Researcher: The target is a putative glycoside hydrolase from Cellvibrionaceae: MKKSAFCHTRALIFCMVWAASASFAQSDEELNPNIFYLDQGHGVVPWELSLQFGQVLLENKTGATVKNSLVAKPAKRDKDGDAVRLTWNKKKVLNEWGDQNEAVSTLSLINKEGFIDLAEIRDQAALVIDLKVLERPNDHVTISLESNWDWKSRASIPLKNVLRKLPKKEWVSLPLPLQCFKGGDIDFTKLTSMMLLHTDGNLELEISGARLAAFPPEQVTCN

The starting nanobody is: DVQLQESGGGLVQAGGSLRLSCAASGSTKGILVMGWWRQAPGKEREFVARILHPFHIKLADSVKGRFTISIDSAENTLALQMNRLKPEDTAVYYCFARDRNSYWGQGTQVTVSS

Backbone model:
Amino acid sequence: MKKSAFCHTRALIFCMVWAASASFAQSDEELNPNIFYLDQGHGVVPWELSLQFGQVLLENKTGATVKNSLVAKPAKRDKDGDAVRLTWNKKKVLNEWGDQNEAVSTLSLINKEGFIDLAEIRDQAALVIDLKVLERPNDHVTISLESNWDWKSRASIPLKNVLRKLPKKEWVSLPLPLQCFKGGDIDFTKLTSMMLLHTDGNLELEISGARLAAFPPEQVTCN
Amino acid sequence: DVQLQESGGGLVQAGGSLRLSCAASGSTKGILVMGWWRQAPGKEREFVARILHPFHIKLADSVKGRFTISIDSAENTLALQMNRLKPEDTAVYYCFARDRNSYWGQGTQVTVSS
């Protein structure tokens, strides 16, 4: 029943063709969480968008870390509130780090209930992030995956130079091949975080989507 | 619950090197940040270094270029490599880790003689 509501039936295909892509997304209320992780600025259950690894929950896409080192607000891509605006402010140096409640300025997309297995397609897929850069980064930026809710697993792609080369104030779909995530004991059979975006510097961007897409292995360049 | 145990402190002449280690045990999967603070006699505890593994490192200005922080994920240990030590580096060095709570080790003494 839900499969035919995904607009793959003859009737739903006519609906998709007639209604535009925004109506399609609205008509298919249950996206596959093995493929779609963030849609229209909110996590696809059981994925949850939060700040600081789930320690700062968002309410209507709004939230902030201690002293506002990372602030989230609702934003618009096509409709009001279908994206999230994220503003990273450079941390106050030593005074903030002397506080045992120091902020960790990480945008987090974490599976609350279980894990997914992408090992067989690691070399054939990319994580695609739909984002708009409002202010370019001035320090290291990473996007990371994690497995088994374990920080030791964390594998990352550096994004500072990539983000600085994107056109400002323009929505882009940024593909990040899964095999380019490096640096940790990542286990692609037990992925629990599909986007951990961190900087200790300044950055402002809007994000609306995070999803898996096919990516030919012969086109991969990790740099 | 996280338990932290430092090792590697000691007495060294100025210009020398020491390597501190901090073993983390218990419920370590949820750790967000690990780092080092130090406290000299009669002074407040001060920040030395922290790492959000693996790429996001902050160092106090007084130790930049001399100290290196790292994590050995296989050993579940935090390290602080301290080079070109100065008498001003004399202090008790504390390991810390943070998840929702903050955890501190007992401290290890580092003494740098002139």
């Amino acid at each position: 029943m839900k499969k035919s509501a995904f607009c793959h039936t003859r009737a739903l295909i006519f609906c998709m063709v007639w209604a535009a892509s925004a109506s399609f997304a609205q008509s298919d209320e249950e996206l596959n969480p093995n493929i779609f992780y963030l849609d229209q600025g909110h996590g696809v259950v059981p994925w949850e968008l939060s700040l600081q690894f789930g320690q700062v929950l968002l309410e209507n896409k709004t939230g902030a870390t201690v002293k506002n080192s990372l602030v989230a607000k609702p934003a618009k891509r096509d409709k009001d509130g279908d994206a999230v605006r994220l503003t990273w402010n450079k941390k106050k140096v030593l005074n903030e780090w002397g506080d045992q409640n120091e902020a960790v300025s990480t945008l987090s997309l974490i599976n609350k209930e279980g894990f997914i297995d992408l090992a067989e397609i690691r070399d054939q897929a990319a994580l695609v992030i739909d984002l708009k850069v409002l202010e370019r980064p001035n320090d290291h930026v990473t996007i990371s995956l994690e497995s088994n809710w374990d920080w030791k697993s964390r594998a990352s792609i550096p994004l500072k130079n990539v983000l600085r080369k994107l056109p400002k104030k323009e929505w882009v779909s940024l593909p990040l091949p899964l095999q380019c995530f490096k640096g940790g004991d990542i286990d692609f059979t037990k992925l629990t975080s599909m986007m951990l975006l961190h900087t200790d510097g300044n950055l402002e961007l809007e994000i609306s989507g995070a999803r898996l897409a096919a990516f030919p292995p012969e086109q991969v360049t990790c740099n | 619950d996280v338990q932290l145990q430092e090792s590697g402190g000691g007495l060294v002449q100025a210009g020398g090197s020491l390597r501190l280690s901090c073993a983390a045990s218990g419920s370590t999967k949820g750790i967000l940040v690990m780092g080092w603070w130090r406290q000299a006699p009669g002074k407040e505890r001060e920040f030395v270094a922290r790492i959000l593994h693996p790429f996001h490192i902050k160092l106090a200005d007084s130790v930049k270029g001399r100290f290196t922080i790292s994590i050995d994920s296989a050993e579940n240990t935090l390290a602080l490599q301290m080079n070109r030590l100065k008498p001003e580096d004399t202090a008790v060095y504390y390991c810390f880790a943070r998840d929702r709570n903050s955890y501190w080790g007992q401290g290890t003494q580092v003494t740098v003689s002139s």

Modeller: All structures and binding outcomes here are predicted by computer, not measured.

Researcher: Numbering sequentially along each chain, what does Phe55Met in the binder's CDR2 do?

Modeller: Predicted affinity is much lower. Phe55 rests against target Thr142 and Ser156. Methionine keeps Ser156, reaches Pro158 and makes a backbone hydrogen bond to His140, but leaves Thr142. The binder also loses contacts with target Leu94, Asp150 and Trp151, which may outweigh its gains.

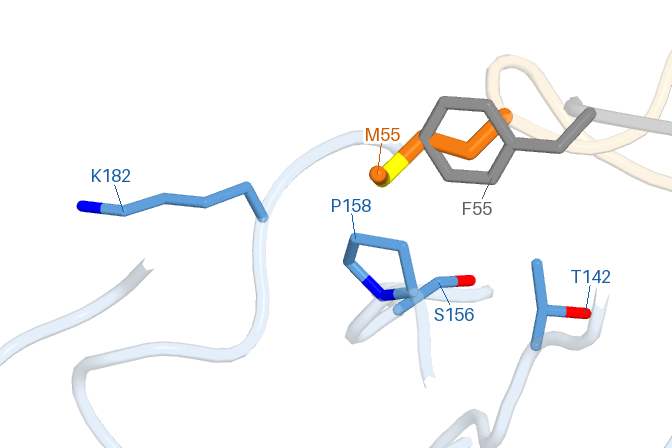
Phe55Met, with the old side chain gray, the new one orange, and target Thr142, Ser156, Pro158 and Lys182 blue. In every panel, a dashed line is a polar contact in that particular model; the text counts only contacts that most of the models share.

Researcher: What about Leu32Phe in CDR1?

Modeller: This variant is inferior to the starting design by the score. Leucine touches target Phe53 and Val104, and the ring adds Gln52 and Gln55, while binder Lys58 loses target Asp200. The contacts don't clearly explain the decline.

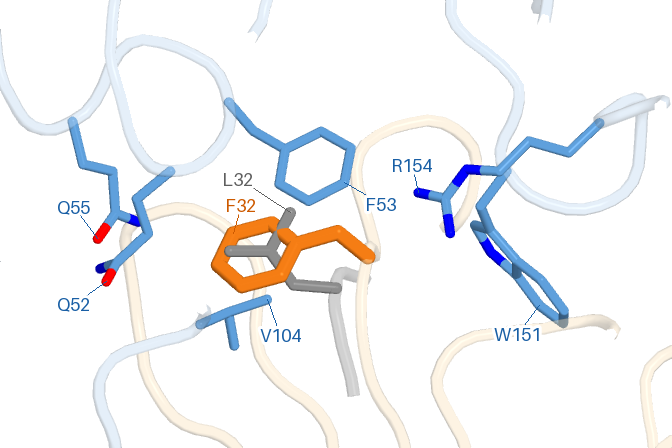
Leu32Phe beside target Gln52, Phe53, Gln55 and Val104.

Researcher: And its neighbour, Val33Glu?

Modeller: It is expected to be a far weaker binder. Valine only grazes target Glu102 and Val104. The variant has no reliable modelled arrangement, so repulsion between the glutamates is just a possibility.

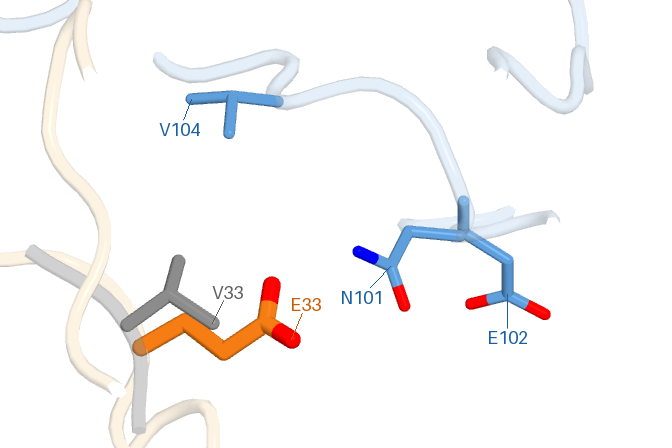
Val33Glu near target Asn101, Glu102 and Val104.

Researcher: How do Phe55Ile and Lys58Pro in CDR2 fare with Arg100Lys in CDR3?

Modeller: Together they lower predicted affinity. Ile55 keeps target Thr142 and Ser156 and adds Pro158, and Lys100 still meets target Gln55. However, Pro58 nearly loses target Asp200, and binder His53 loses its backbone hydrogen bond to target Arg154. No single change can be blamed.

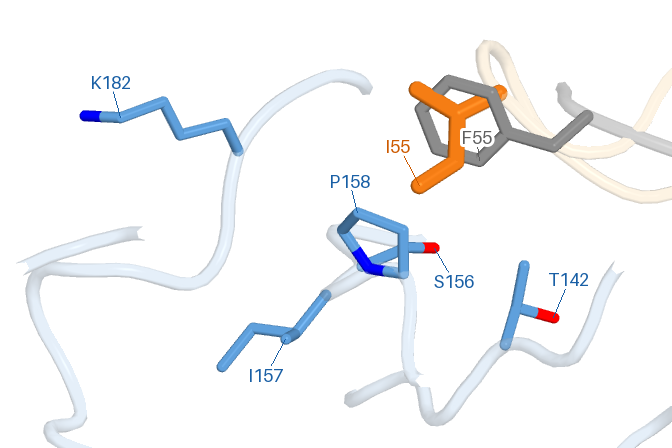
Phe55Ile with target Thr142, Ser156 and Pro158.

Researcher: What about Leu52Val in CDR2, with Asp99Ser and Ser102Ile in CDR3?

Modeller: Predicted affinity is about the same, so the starting design remains the current lead. The shorter Val52 keeps target His198 but loses Val104. Ser99 preserves the backbone bond to target Gln55, while Ile102 lacks the hydroxyl that bonds to target Gln100. A new contact between binder Asn76 and target Lys152 may partly compensate.

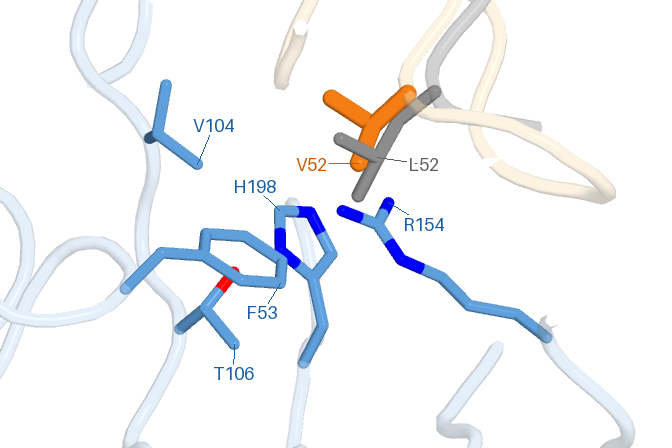
Leu52Val among target Phe53, Val104 and His198.

Researcher: And Thr28Val, Phe55Leu and Phe96Tyr, one in each CDR?

Modeller: By the score, that variant is far inferior. In the current lead, Thr28 makes a backbone bond to target Trp151, Phe55 lies on target Thr142 and Ser156, and Phe96 skims target Glu102. The replacements cannot be placed with confidence, leaving the cause unclear.

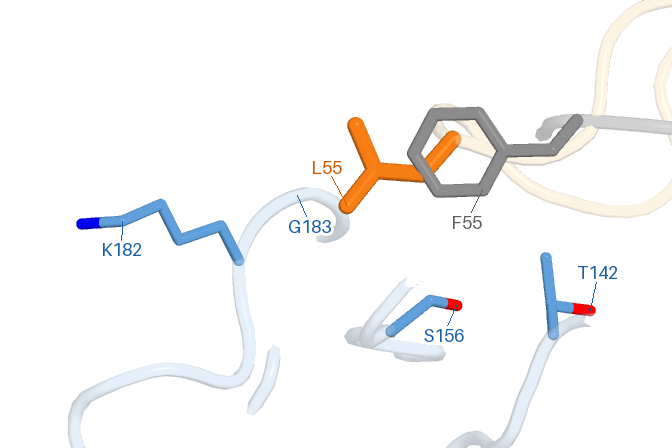
Phe55Leu near target Thr142, Ser156 and Lys182.

Researcher: What happens with His53Leu in CDR2?

Modeller: A much weaker binder is expected. Histidine leans on target Trp151 and bonds through its backbone to Arg154. There is no dependable structure for leucine, but this position may need a polar side chain.

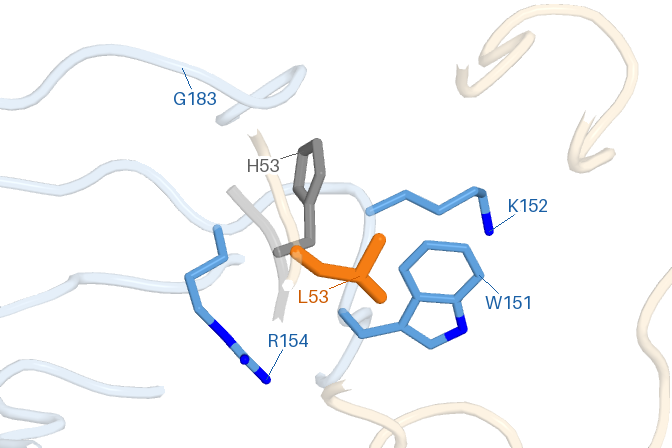
His53Leu near target Trp151, Lys152 and Arg154.

Researcher: What about Gly30Phe in CDR1, with Phe55Met and His56Tyr in CDR2?

Modeller: Predicted affinity is higher, and all three changes enter the current lead. Gly30 has no stable partner, whereas Phe30 meets target Trp149. His56 contacts target His140, Val141, Thr142 and His198. Tyrosine gives up Val141 and a hydrogen bond to Thr142, but reaches Thr199 and Asp200 and bonds to the backbones of His140 and Asp200. Met55 trades target Thr142 for Lys182 and a backbone bond to His140. Binder Ile31 and Leu32 also gain backbone bonds to target Arg154.

Since Phe55Met alone is strongly unfavourable, the benefit probably depends on one or both new aromatic residues.

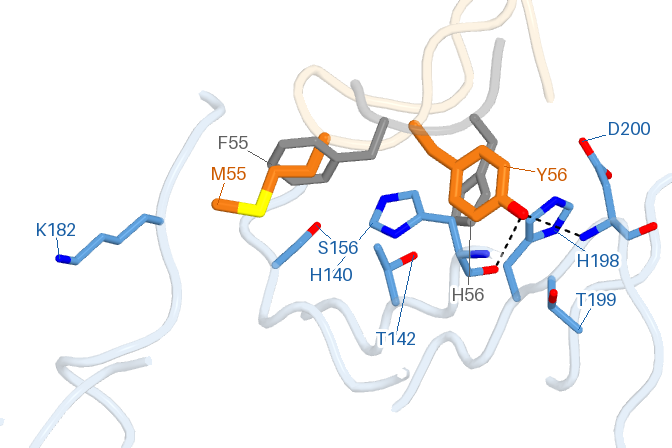
His56Tyr and Phe55Met with target His140, Thr142, Ser156, Lys182, His198 and Asp200.

Researcher: On that background, what does Lys29Asp in CDR1 do?

Modeller: It is roughly level by the score and is not kept. Lysine lies against target Trp149, which the shorter aspartate scarcely reaches, suggesting that this contact contributes little.

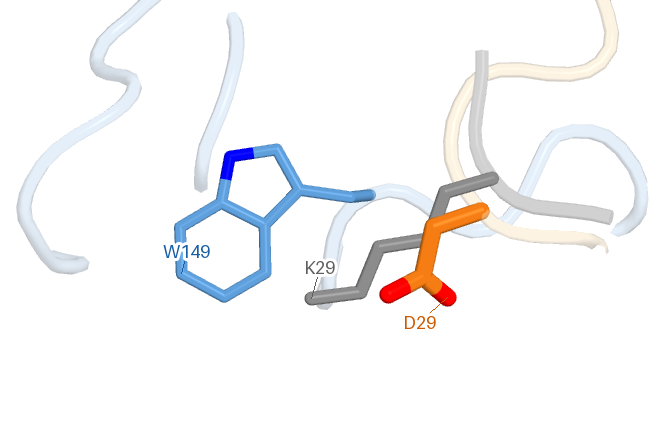
Lys29Asp beside target Trp149.

Researcher: And Leu32Met in the same loop?

Modeller: This variant is expected to be a stronger binder and becomes the current lead. Methionine retains target Phe53, Val104 and the backbone bond to Arg154, and extends to Gln52 and Gln55. Binder Phe30 also gains target Lys112. Phenylalanine at 32 reaches the same glutamines without benefit, so methionine's flexibility may matter, although the backgrounds differ.

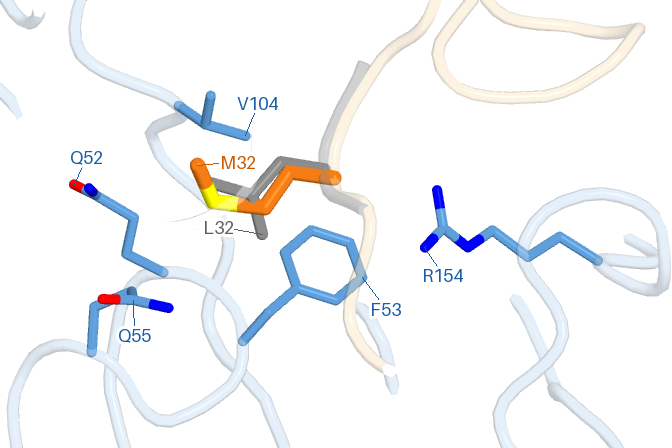
Leu32Met among target Gln52, Phe53, Gln55, Val104 and Arg154.

Researcher: How does Leu52Phe in CDR2 compare?

Modeller: Its predicted affinity is far lower. The ring keeps leucine's contacts with target Phe53, His198 and Arg154 and adds Thr106. However, binder Met55 exchanges target Lys182 for Pro158, and binder Arg100 sits near target Lys112, another positive charge. The extra bulk may shift the interface unfavourably.

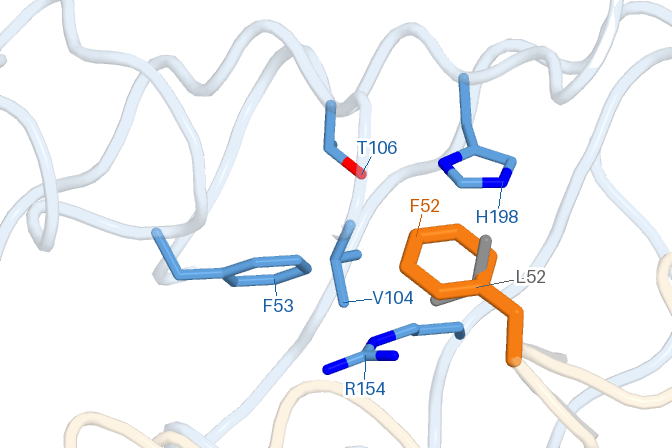
Leu52Phe among target Phe53, Thr106, Arg154 and His198.

Researcher: What about Met55Ile?

Modeller: It is markedly inferior by the score. Isoleucine touches target Thr142, Ser156 and Pro158, but loses Lys182 and the backbone bond to His140. Binder Val33 and Arg50 also lose target Trp97. A side chain branching close to the backbone may fit this loop poorly.

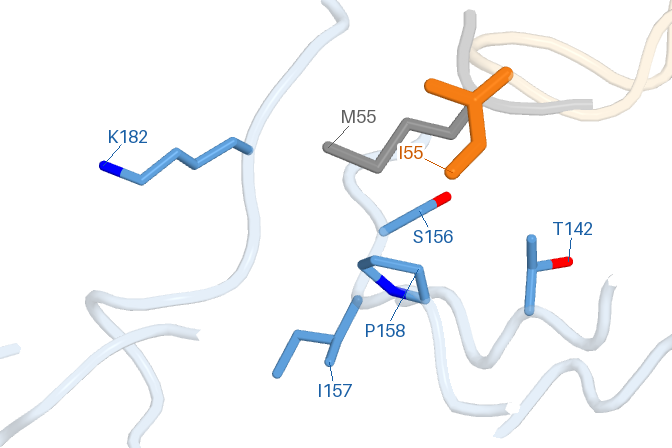
Met55Ile with target Thr142, Ser156, Pro158 and Lys182.

Researcher: And His53Asn?

Modeller: That gives higher predicted affinity and is carried forward. In the lead it replaces, His53 hydrogen-bonds to target Thr142, Ser144 and Ser156. Asparagine preserves those bonds and the contact with target Arg154, without pressing against Thr142. A compact amide may suit these hydroxyls better. That is tentative, since no contacts are gained and some with target Trp97 disappear.

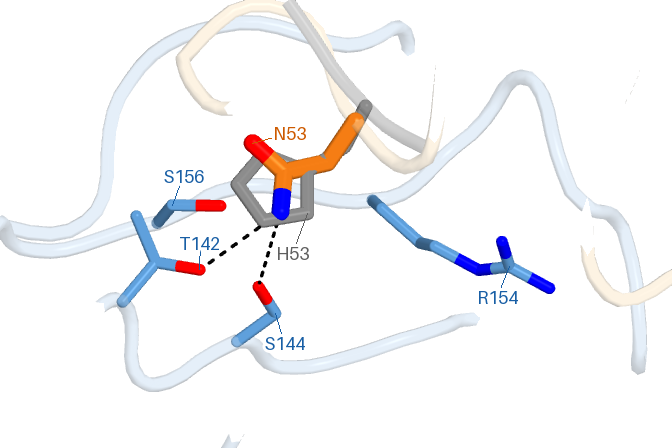
His53Asn with target Thr142, Ser144, Arg154 and Ser156.

Researcher: What about Leu52Phe and Tyr56Phe, with Arg98Lys in CDR3?

Modeller: The combination is expected to be a weaker binder than the current lead. Phe56 keeps tyrosine's packing but, lacking the hydroxyl, loses the bonds to target His140 and Asp200. Lys98 loses arginine's bond to the backbone of target Gln100. Phe52 again adds target Thr106 and is unfavourable alone, so the cost of the missing bonds is uncertain.

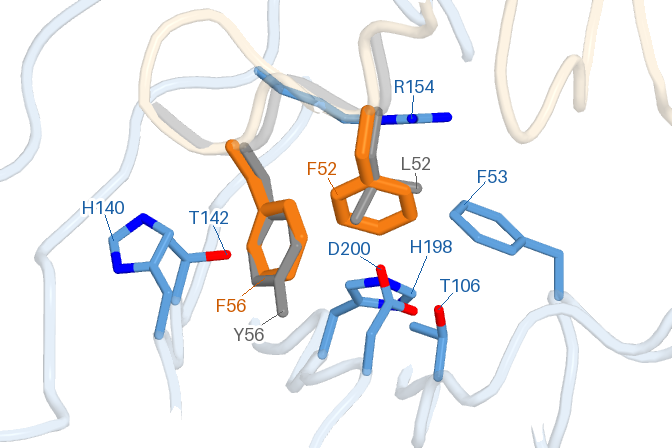
Tyr56Phe and Leu52Phe with target Phe53, Thr106, His140, His198 and Asp200.

Researcher: And Lys58Pro by itself?

Modeller: Predicted affinity is lower, so lysine stays. Lys58 now has no persistent target contact, and proline only brushes target Asp200. Proline may distort CDR2, since binder Met55 loses its backbone bond to target His140. Binder Phe30 and Leu78 also lose target Lys112 and Trp151, respectively.

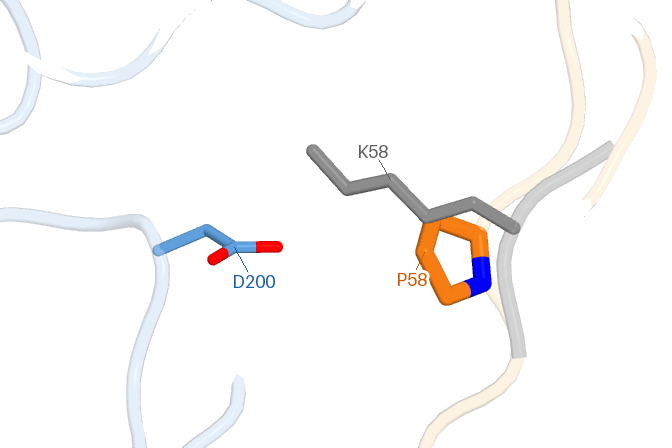
Lys58Pro near target Asp200.

Researcher: Which design is best overall?

Modeller: The one carrying Gly30Phe, Leu32Met, His53Asn, Phe55Met and His56Tyr. Its modelled interface is confident, and its predicted affinity is far higher than the starting design's: DVQLQESGGGLVQAGGSLRLSCAASGSTKFIMVMGWWRQAPGKEREFVARILNPMYIKLADSVKGRFTISIDSAENTLALQMNRLKPEDTAVYYCFARDRNSYWGQGTQVTVSS

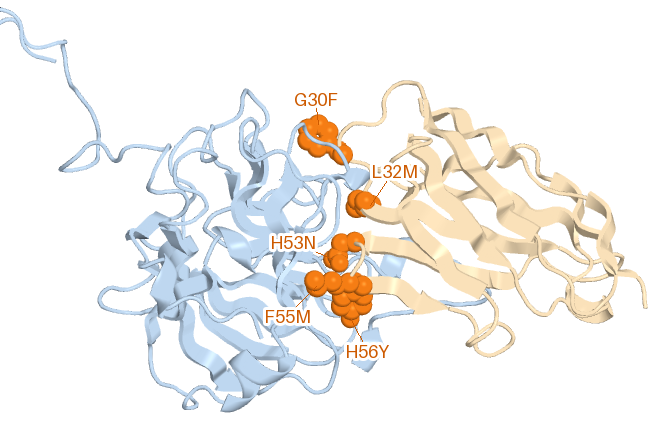
The final complex, with the target pale blue, the binder pale orange and the changed side chains as orange spheres.

Researcher: What does this target want from a binder?

Modeller: In CDR1, the predictions favour flexible methionine at 32, against target Phe53 and Val104. In CDR2, they favour leucine at 52, beside target His198, and a small polar residue at 53, bonding to target Thr142, Ser144 and Ser156.

They also favour, as a set, phenylalanine at 30 against target Trp149, unbranched methionine at 55, and tyrosine at 56 bonding to the target backbone. Binder Arg50's salt bridge to target Asp200 and the backbone bonds from binder positions 31, 32 and 52 to target Arg154 support the modelled interface, though their contributions are not isolated.

The predictions argue against phenylalanine at 32 or 52, glutamate at 33, leucine at 53, isoleucine at 55, proline at 58, and introducing Met55 on its own.